Researcher: This site on a DUF3310 domain-containing protein from Caudoviricetes mixes acidic helical surfaces with basic residues and exposed hydrophobic groups. How can an antibody Fv cover the greasy patches while satisfying the charges beside them?

The target: MTHDPVNHPDHYTSHPSGVECIEITRWLSFDVGNAVKYVWRAGLKEATEPAEDLGKARFYLLDMLGKLPSRNISPPPREAKHLLVRVITAESEQYGEDHPRVWFYRFIRDGMYPQALKELDEMLEDLGIGLEL

The starting Fv: VH: QVQLVQSGAEVKKPGSSVKVSCKASGYLFKYYDIHWVRQAPGQGLEWIGYIEIYDGIIEYNQNFKDKATITADESTNTAYMELSSLRSEDTAFYFCARSYRALNYWGQGTTVTVSS VL: DIQLTQSPSSLSASVGDRVTMSCKSSQSLTDSQHGINLLAWYQQKPGKAPKLLIYWASILQSGVPSRFSGSGSGTDFTLTISSLQPEDIATYYCHQSYSGNTFGGGTKLEIK

In silico complex, binder last:
């Protein structure tokens, strides 16, 4: 079904992988799902405020990590992992294998949330944003 | 921007102890590891140990297990390394470093001189 | 424990030369989960803290001149300076973080 882009921002439906953000985030906890959503938004070509979106993603990861030790936070279920592999592949082709966006999604897939936070912080540092809360 | 600022030079007698500080700024201290590295005069780099502040995990080089004690204080964003039972062989530069994929930010170094 | 052997221990070259130096590990440094080599290269000038040049064996750290490159995998790694500059006088260290943490003995680079 062809999407009508005239009146609809495509930041959730136009990812190069062909995956829709909701297909992944519906399987994730509130905090992890929002972190993925905002990193997703920040990376789309139509993104106008990527630093603000990355800051929102960071808020959600910090909220979760501030409440739970990382060993007590479940990795994404199999359904989300398979889709994240496709997202990682497309992100790698676009940004390169070593880019913080690519490693953010890999660490989310693997349930390595403190490491995902470090990649997100690197993206913010690359934009010149101070990270002291 | 990320900074690690270490405490000043120390001159100590054999048998005493010293505590070197490493104050971090420009990032979320809790979520990064701090490593400690020493360099004796004219010698190479030697890894002492590290602390994963978020999980409270501390690991030491076997050669420093009975010499060094690594701690961190989240309220002041400061990591510490204490050296006990100092000997002249402990005379060295001591560095702290933050890890992101590798040791990407380093403190300026602290000279510890142990002389009788 | 993983041992890193750097060679040569010292090296003298002219400005403009291509310079290579080696780091060999007593065991593989490849992380099988992600396929990355957990080896880094550092430059240290006298009286200064080390500076990160290369991480994961081959990835250039931000702000490091492109004349620096790293290669190798598993146990054998090489740092290359494609055209030596006067400011490259330093000692170079490799470092592994695969199991524990180990520095190599260093390669001291001098200009002829």

Modeller: Every structure and binding verdict here comes from computation, not experiment. Numbering is sequential along each chain; binder residues carry VH or VL, and the rest are the target's.

Researcher: VH Y100 lies against K118, E119 and E122, hydrogen-bonding to E119, while VH Y105 grazes E125. Is binding up, down or flat after VH Y100R+Y105V?

Modeller: Predicted flat, so the start remains our baseline. Arginine forms salt bridges with E122 and E125, perhaps offsetting the lost E119 bond. Valine makes no lasting contact.

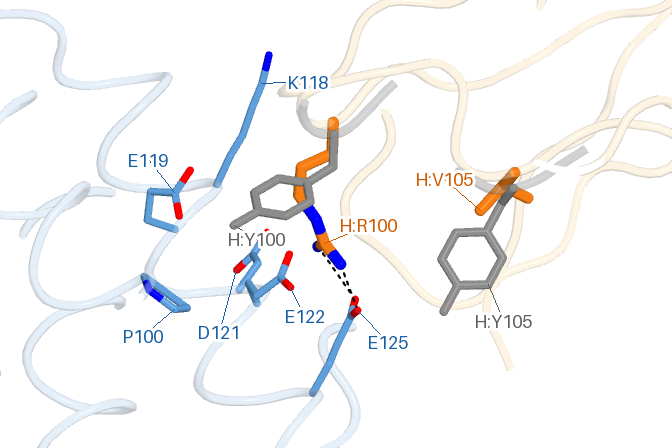
VH Y100R+Y105V near target K118, E119, E122 and E125, with old side chains gray, new ones orange and target residues blue. Here and below, any dashes link polar atoms that lie close in one sampled model; the text counts only contacts that most of the models share.

Researcher: VH Y31 rests on L62, L65 and L117, and VH D55 skims S70. Is binding worse or better with VH Y31G+D55R?

Modeller: Better, as modelled, and this becomes the baseline. Both new residues touch the target only lightly, but the pose shifts: VH L28 reaches L124, and VH Y32 bonds to the E122 backbone. Removing the ring may let the loop settle differently, though neither substitution is isolated.

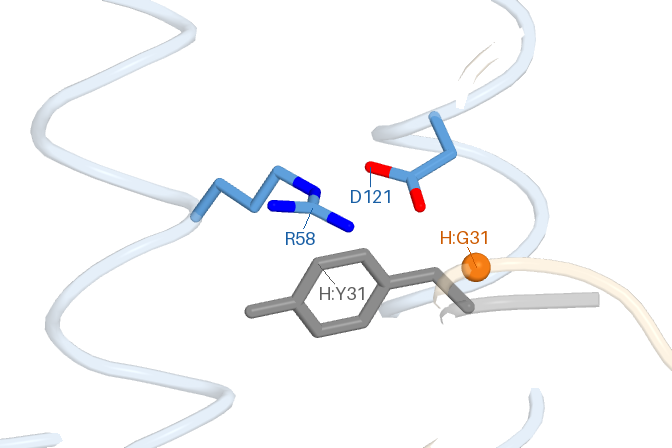
VH Y31G near target R58 and D121, with the old binder overlaid on the new pose.

Researcher: VH G26 now has no stable partner, and VH Y27 just brushes E125. Does VH G26S+Y27W improve recognition?

Modeller: Yes, predicted recognition improves, and both carry forward. Serine hydrogen-bonds to the G130 backbone, while tryptophan covers I129 and G130 and pairs its backbone with G130's. VH S25 pairs likewise with E132. Together they seem to secure the target's C-terminal loop.

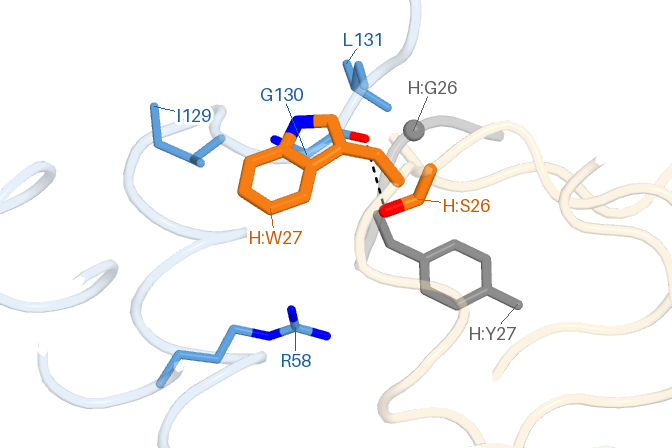
VH G26S+Y27W near target I129, G130 and L131, with the old binder overlaid on the new pose.

Researcher: VH R98 forms a salt bridge with E125, and VL I36 leans on W103. What is your verdict on VH R98K + VL I36V?

Modeller: Neutral; computed binding is flat, and the baseline stands. Valine still meets W103, but lysine scarcely reaches E125, suggesting that this bridge is not essential.

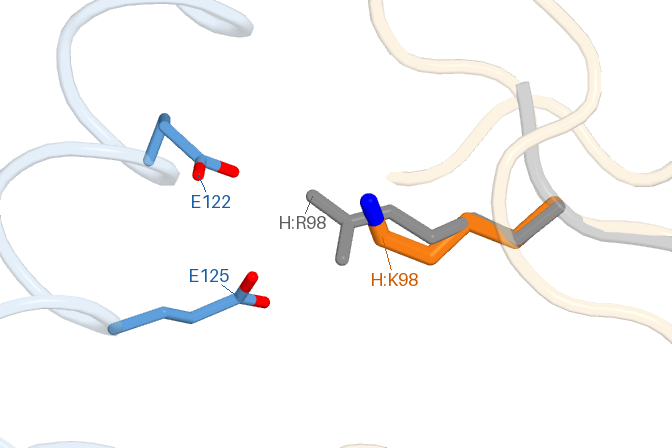
VH R98K near target E122 and E125.

Researcher: VH Y100 still spans K118, E119 and E122. Does the VH Y100L mutant outperform the baseline?

Modeller: No, they are predicted to perform alike, so tyrosine stays. Leucine lies along K118, D121 and E122 without the E119 hydrogen bond, and some C-terminal loop contacts lapse. Covering this surface may matter more than the hydroxyl does.

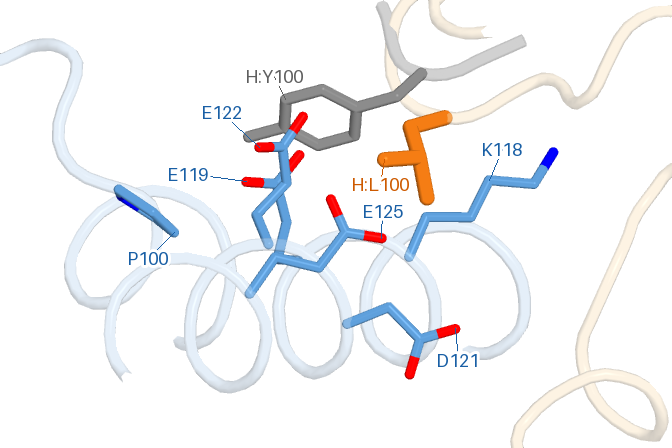
VH Y100L near target K118, E119, D121 and E122.

Researcher: VL H34 touches W103, F107 and M112 and hydrogen-bonds to D110. What outcome do you expect from VL H34S?

Modeller: Likely comparable to the baseline, which is retained. Serine keeps only M112, but VL I36 and VL W56 pick up F107, possibly compensating for the missing ring.

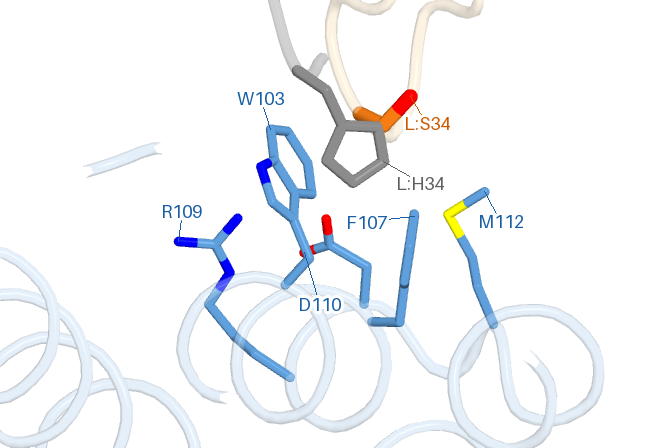
VL H34S near target W103, F107, D110 and M112.

Researcher: VH R101 bridges to E119, bonds to the D98 backbone and shares W103 with VL H34. Up, down or flat after VH R101M + VL H34K?

Modeller: Far down in the prediction. No reliable pose emerges, so new contacts cannot explain it. Methionine cannot reproduce arginine's polar interactions, a plausible cost, but the lysine may also contribute.

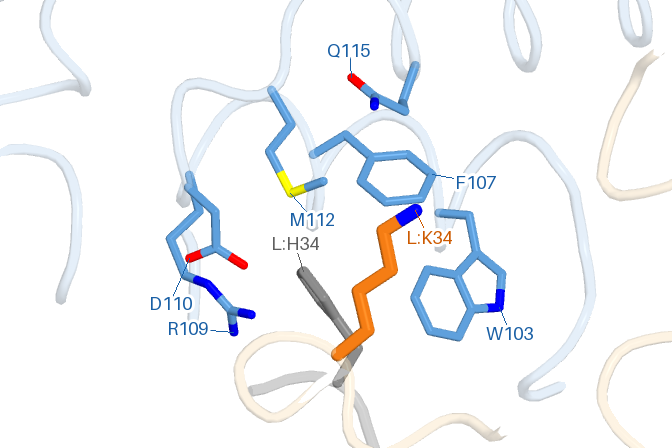
VL H34K near target W103, F107, D110 and M112, with the mutant overlaid on the earlier pose.

Researcher: VH W27 covers I129 and G130, and VH Y100 covers K118, E119 and E122. Is binding worse or better with VH W27Y+Y100A?

Modeller: Worse, as computed. The new tyrosine keeps the G130 backbone bond but loses the packing, and alanine hardly reaches K118. Both substitutions remove contact surface, so either could be responsible.

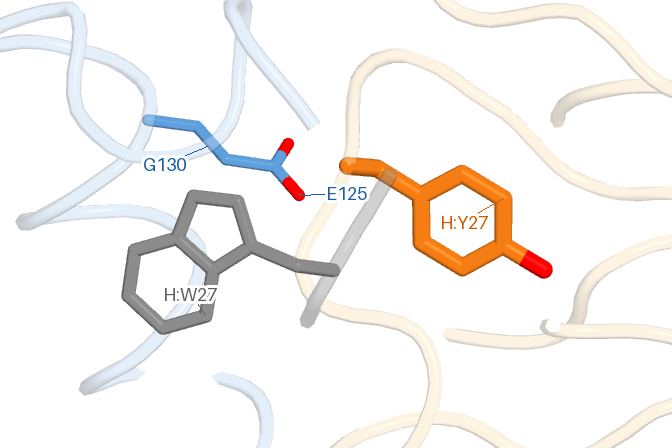
VH W27Y near target E125 and G130, with the old binder overlaid on the new pose.

Researcher: VH Y54 sits against L62, L65, P114 and L117. Does VH Y54T improve recognition?

Modeller: Yes, modelled recognition improves, giving a new baseline. Threonine retains L65 and L117, and neighbouring VH R55 settles against L65. A compact side chain may fit this hydrophobic patch more comfortably, although the contacts alone do not explain the gain.

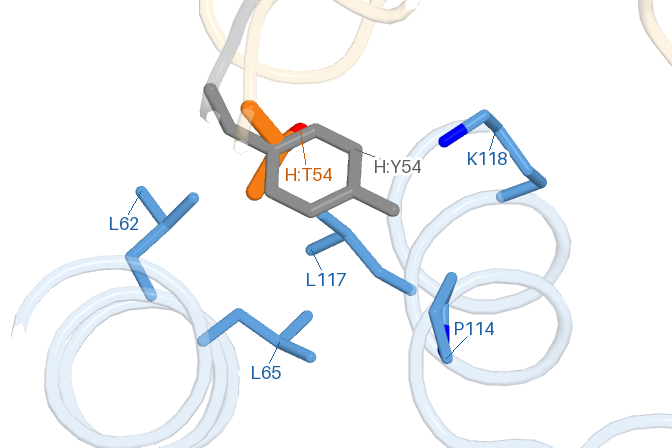
VH Y54T near target L62, L65, P114 and L117.

Researcher: VH S26 bonds to the G130 backbone, and VH R55 rests on L65 and P114. Your verdict on VH S26Y+R55L?

Modeller: Unfavourable; predicted binding goes down. Leucine keeps arginine's partners, while tyrosine exchanges the G130 bond for contact with L131. Backbone bonds from VH L28 to R58 and VH G31 to K118 also vanish, suggesting that the pair unsettles CDR-H1.

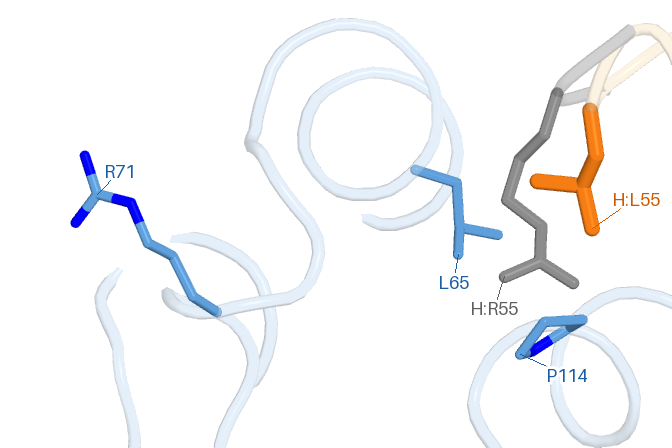
VH R55L near target L65, R71 and P114.

Researcher: VH S26 holds G130, while VH R101 engages D98, W103 and E119. Does the VH S26H+R101H mutant outperform the baseline?

Modeller: No, it is predicted to underperform by a wide margin. VH H26 finds E125, G130, L131 and the I129 backbone. VH H101 hydrogen-bonds to E119 but loses the salt bridge, D98 and W103. Shorter and mostly neutral, histidine probably replaces arginine poorly, though the substitutions' effects cannot be separated.

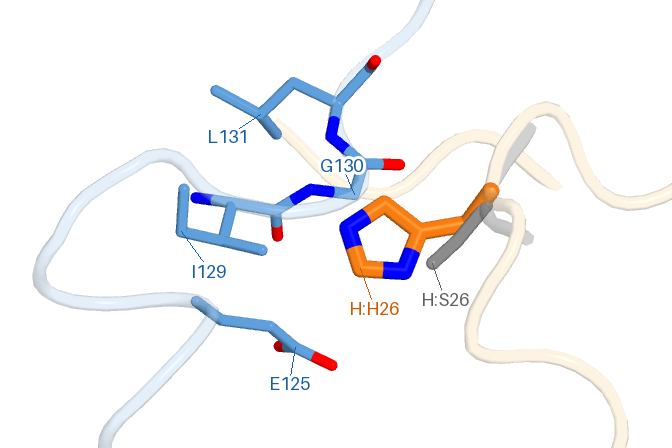
VH S26H near target E125, I129, G130 and L131.

Researcher: VH L28 nestles among R58, D121, L124, E125 and G130, and VH R98 pairs with E125. What do you expect from VH L28V+R98V?

Modeller: Likely severely impaired relative to the baseline. VH V28 meets L131 instead, neighbouring bonds to G130 disappear, and VH V98 has no steady partner. Altered loop packing and the loss of positive charge near E125 may both matter.

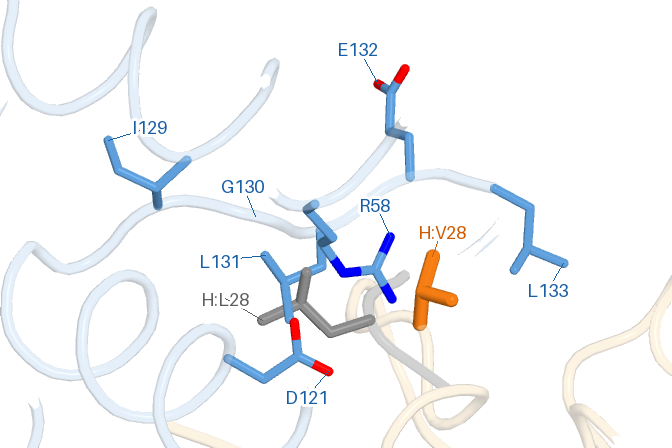
VH L28V near target R58, D121, G130 and L131.

Researcher: VH G31 bonds to K118 through its backbone, and VH R55 contacts L65 and P114. Up, down or flat after VH G31L+R55N?

Modeller: Sharply down, as modelled. Leucine reaches R58, L117 and D121, but VH L28 loses its R58 bond and VH K30 leaves L62. Asparagine makes no sustained contact. Bulk at VH 31 may displace the loop, compounding the packing lost at VH 55.

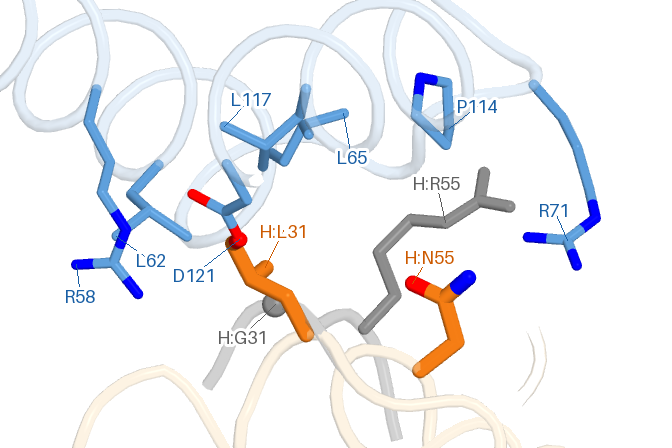
VH G31L+R55N near target R58, L65, P114, L117 and D121.

Researcher: VH S26G+R55D restores the starting residues where serine holds G130 and arginine meets L65 and P114. Worse or better?

Modeller: Predicted worse. Glycine only brushes G130 and L131, aspartate hydrogen-bonds to S70 instead of covering the hydrophobic patch, and VH L28 loses contacts. The serine hydroxyl, arginine's long aliphatic stem, or both are probably missed.

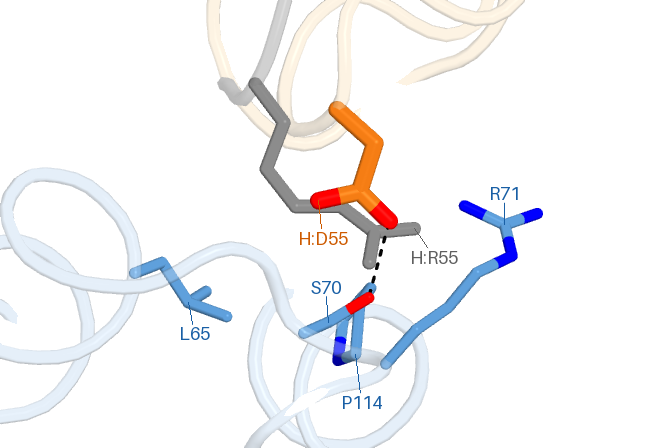
VH R55D near target L65, S70, R71 and P114.

Researcher: VH D33 lies against K118 in a salt bridge. Does VH D33R improve recognition?

Modeller: No, computed recognition worsens greatly. Arginine puts positive charge beside K118, and CDR-H1 bonds to G130 and R58 are lost. This lone substitution most likely turns attraction into repulsion.

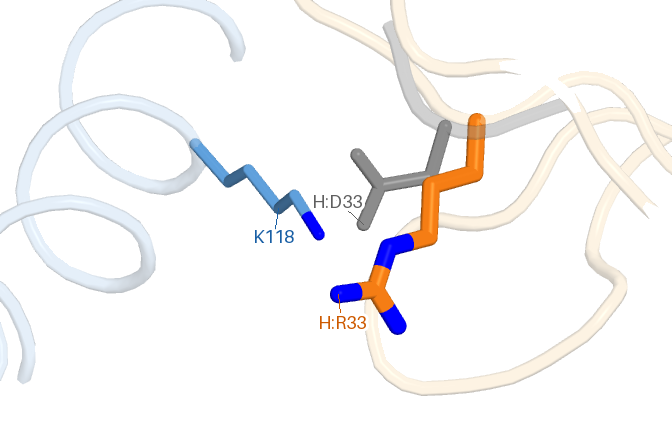
VH D33R near target K118.

Researcher: VH L28 contacts R58, D121, L124, E125 and G130, and VH Y100 lies across K118, E119 and E122. Your verdict on VH L28I+Y100S?

Modeller: Unfavourable; expected binding falls. Isoleucine keeps R58, D121 and E125 but misses L124 and G130, while serine only grazes K118 and E122. Changed branching, reduced coverage, or both could account for it.

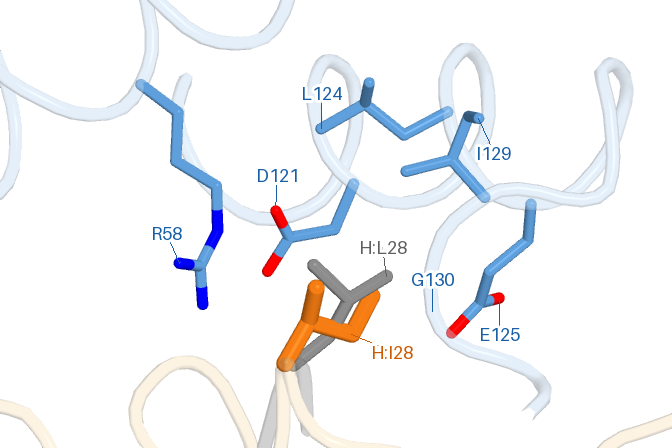
VH L28I near target R58, D121, L124, E125 and G130.

Researcher: Which design comes out best overall?

Modeller: The one carrying VH G26S+Y27W+Y31G+Y54T+D55R, with VL unchanged. Its predicted binding is far better than the start's, and its interface is confidently modelled.

Its sequence: VH: QVQLVQSGAEVKKPGSSVKVSCKASSWLFKGYDIHWVRQAPGQGLEWIGYIEITRGIIEYNQNFKDKATITADESTNTAYMELSSLRSEDTAFYFCARSYRALNYWGQGTTVTVSS VL: DIQLTQSPSSLSASVGDRVTMSCKSSQSLTDSQHGINLLAWYQQKPGKAPKLLIYWASILQSGVPSRFSGSGSGTDFTLTISSLQPEDIATYYCHQSYSGNTFGGGTKLEIK

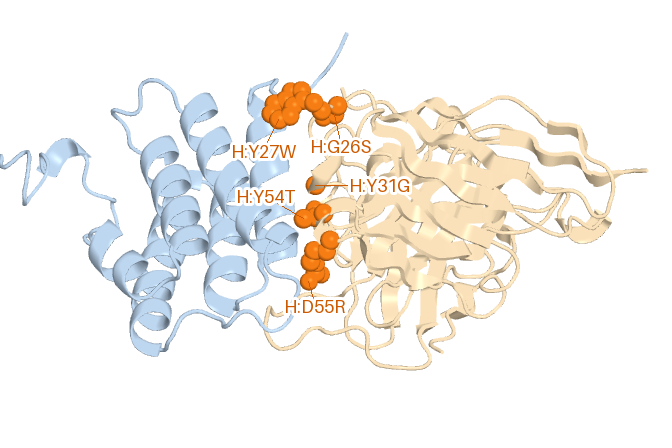
The final complex, with the target pale blue, the binder pale orange and side chains that differ from the start as orange spheres.

Researcher: So what does this target want from a binder?

Modeller: The predictions favour a CDR-H1 fitted to the helices and C-terminal loop: serine at VH 26 for the G130 backbone, tryptophan at VH 27 over I129, leucine at VH 28 reaching L124, and glycine at VH 31. Near L65 they favour compact threonine at VH 54 and long arginine at VH 55.

They also favour locally matched charges: VH D33 with K118, VH R101 with E119, and arginine or lysine at VH 98 near E125. VH 100 accepts tyrosine, leucine or arginine, while VL supplies packing around W103 and tolerates some trimming.

They argue against positive charge at VH 33 and, less certainly because those substitutions come in pairs, against bulk at VH 26 or 31, beta-branching at VH 28, small residues at VH 100, and replacing VH R101.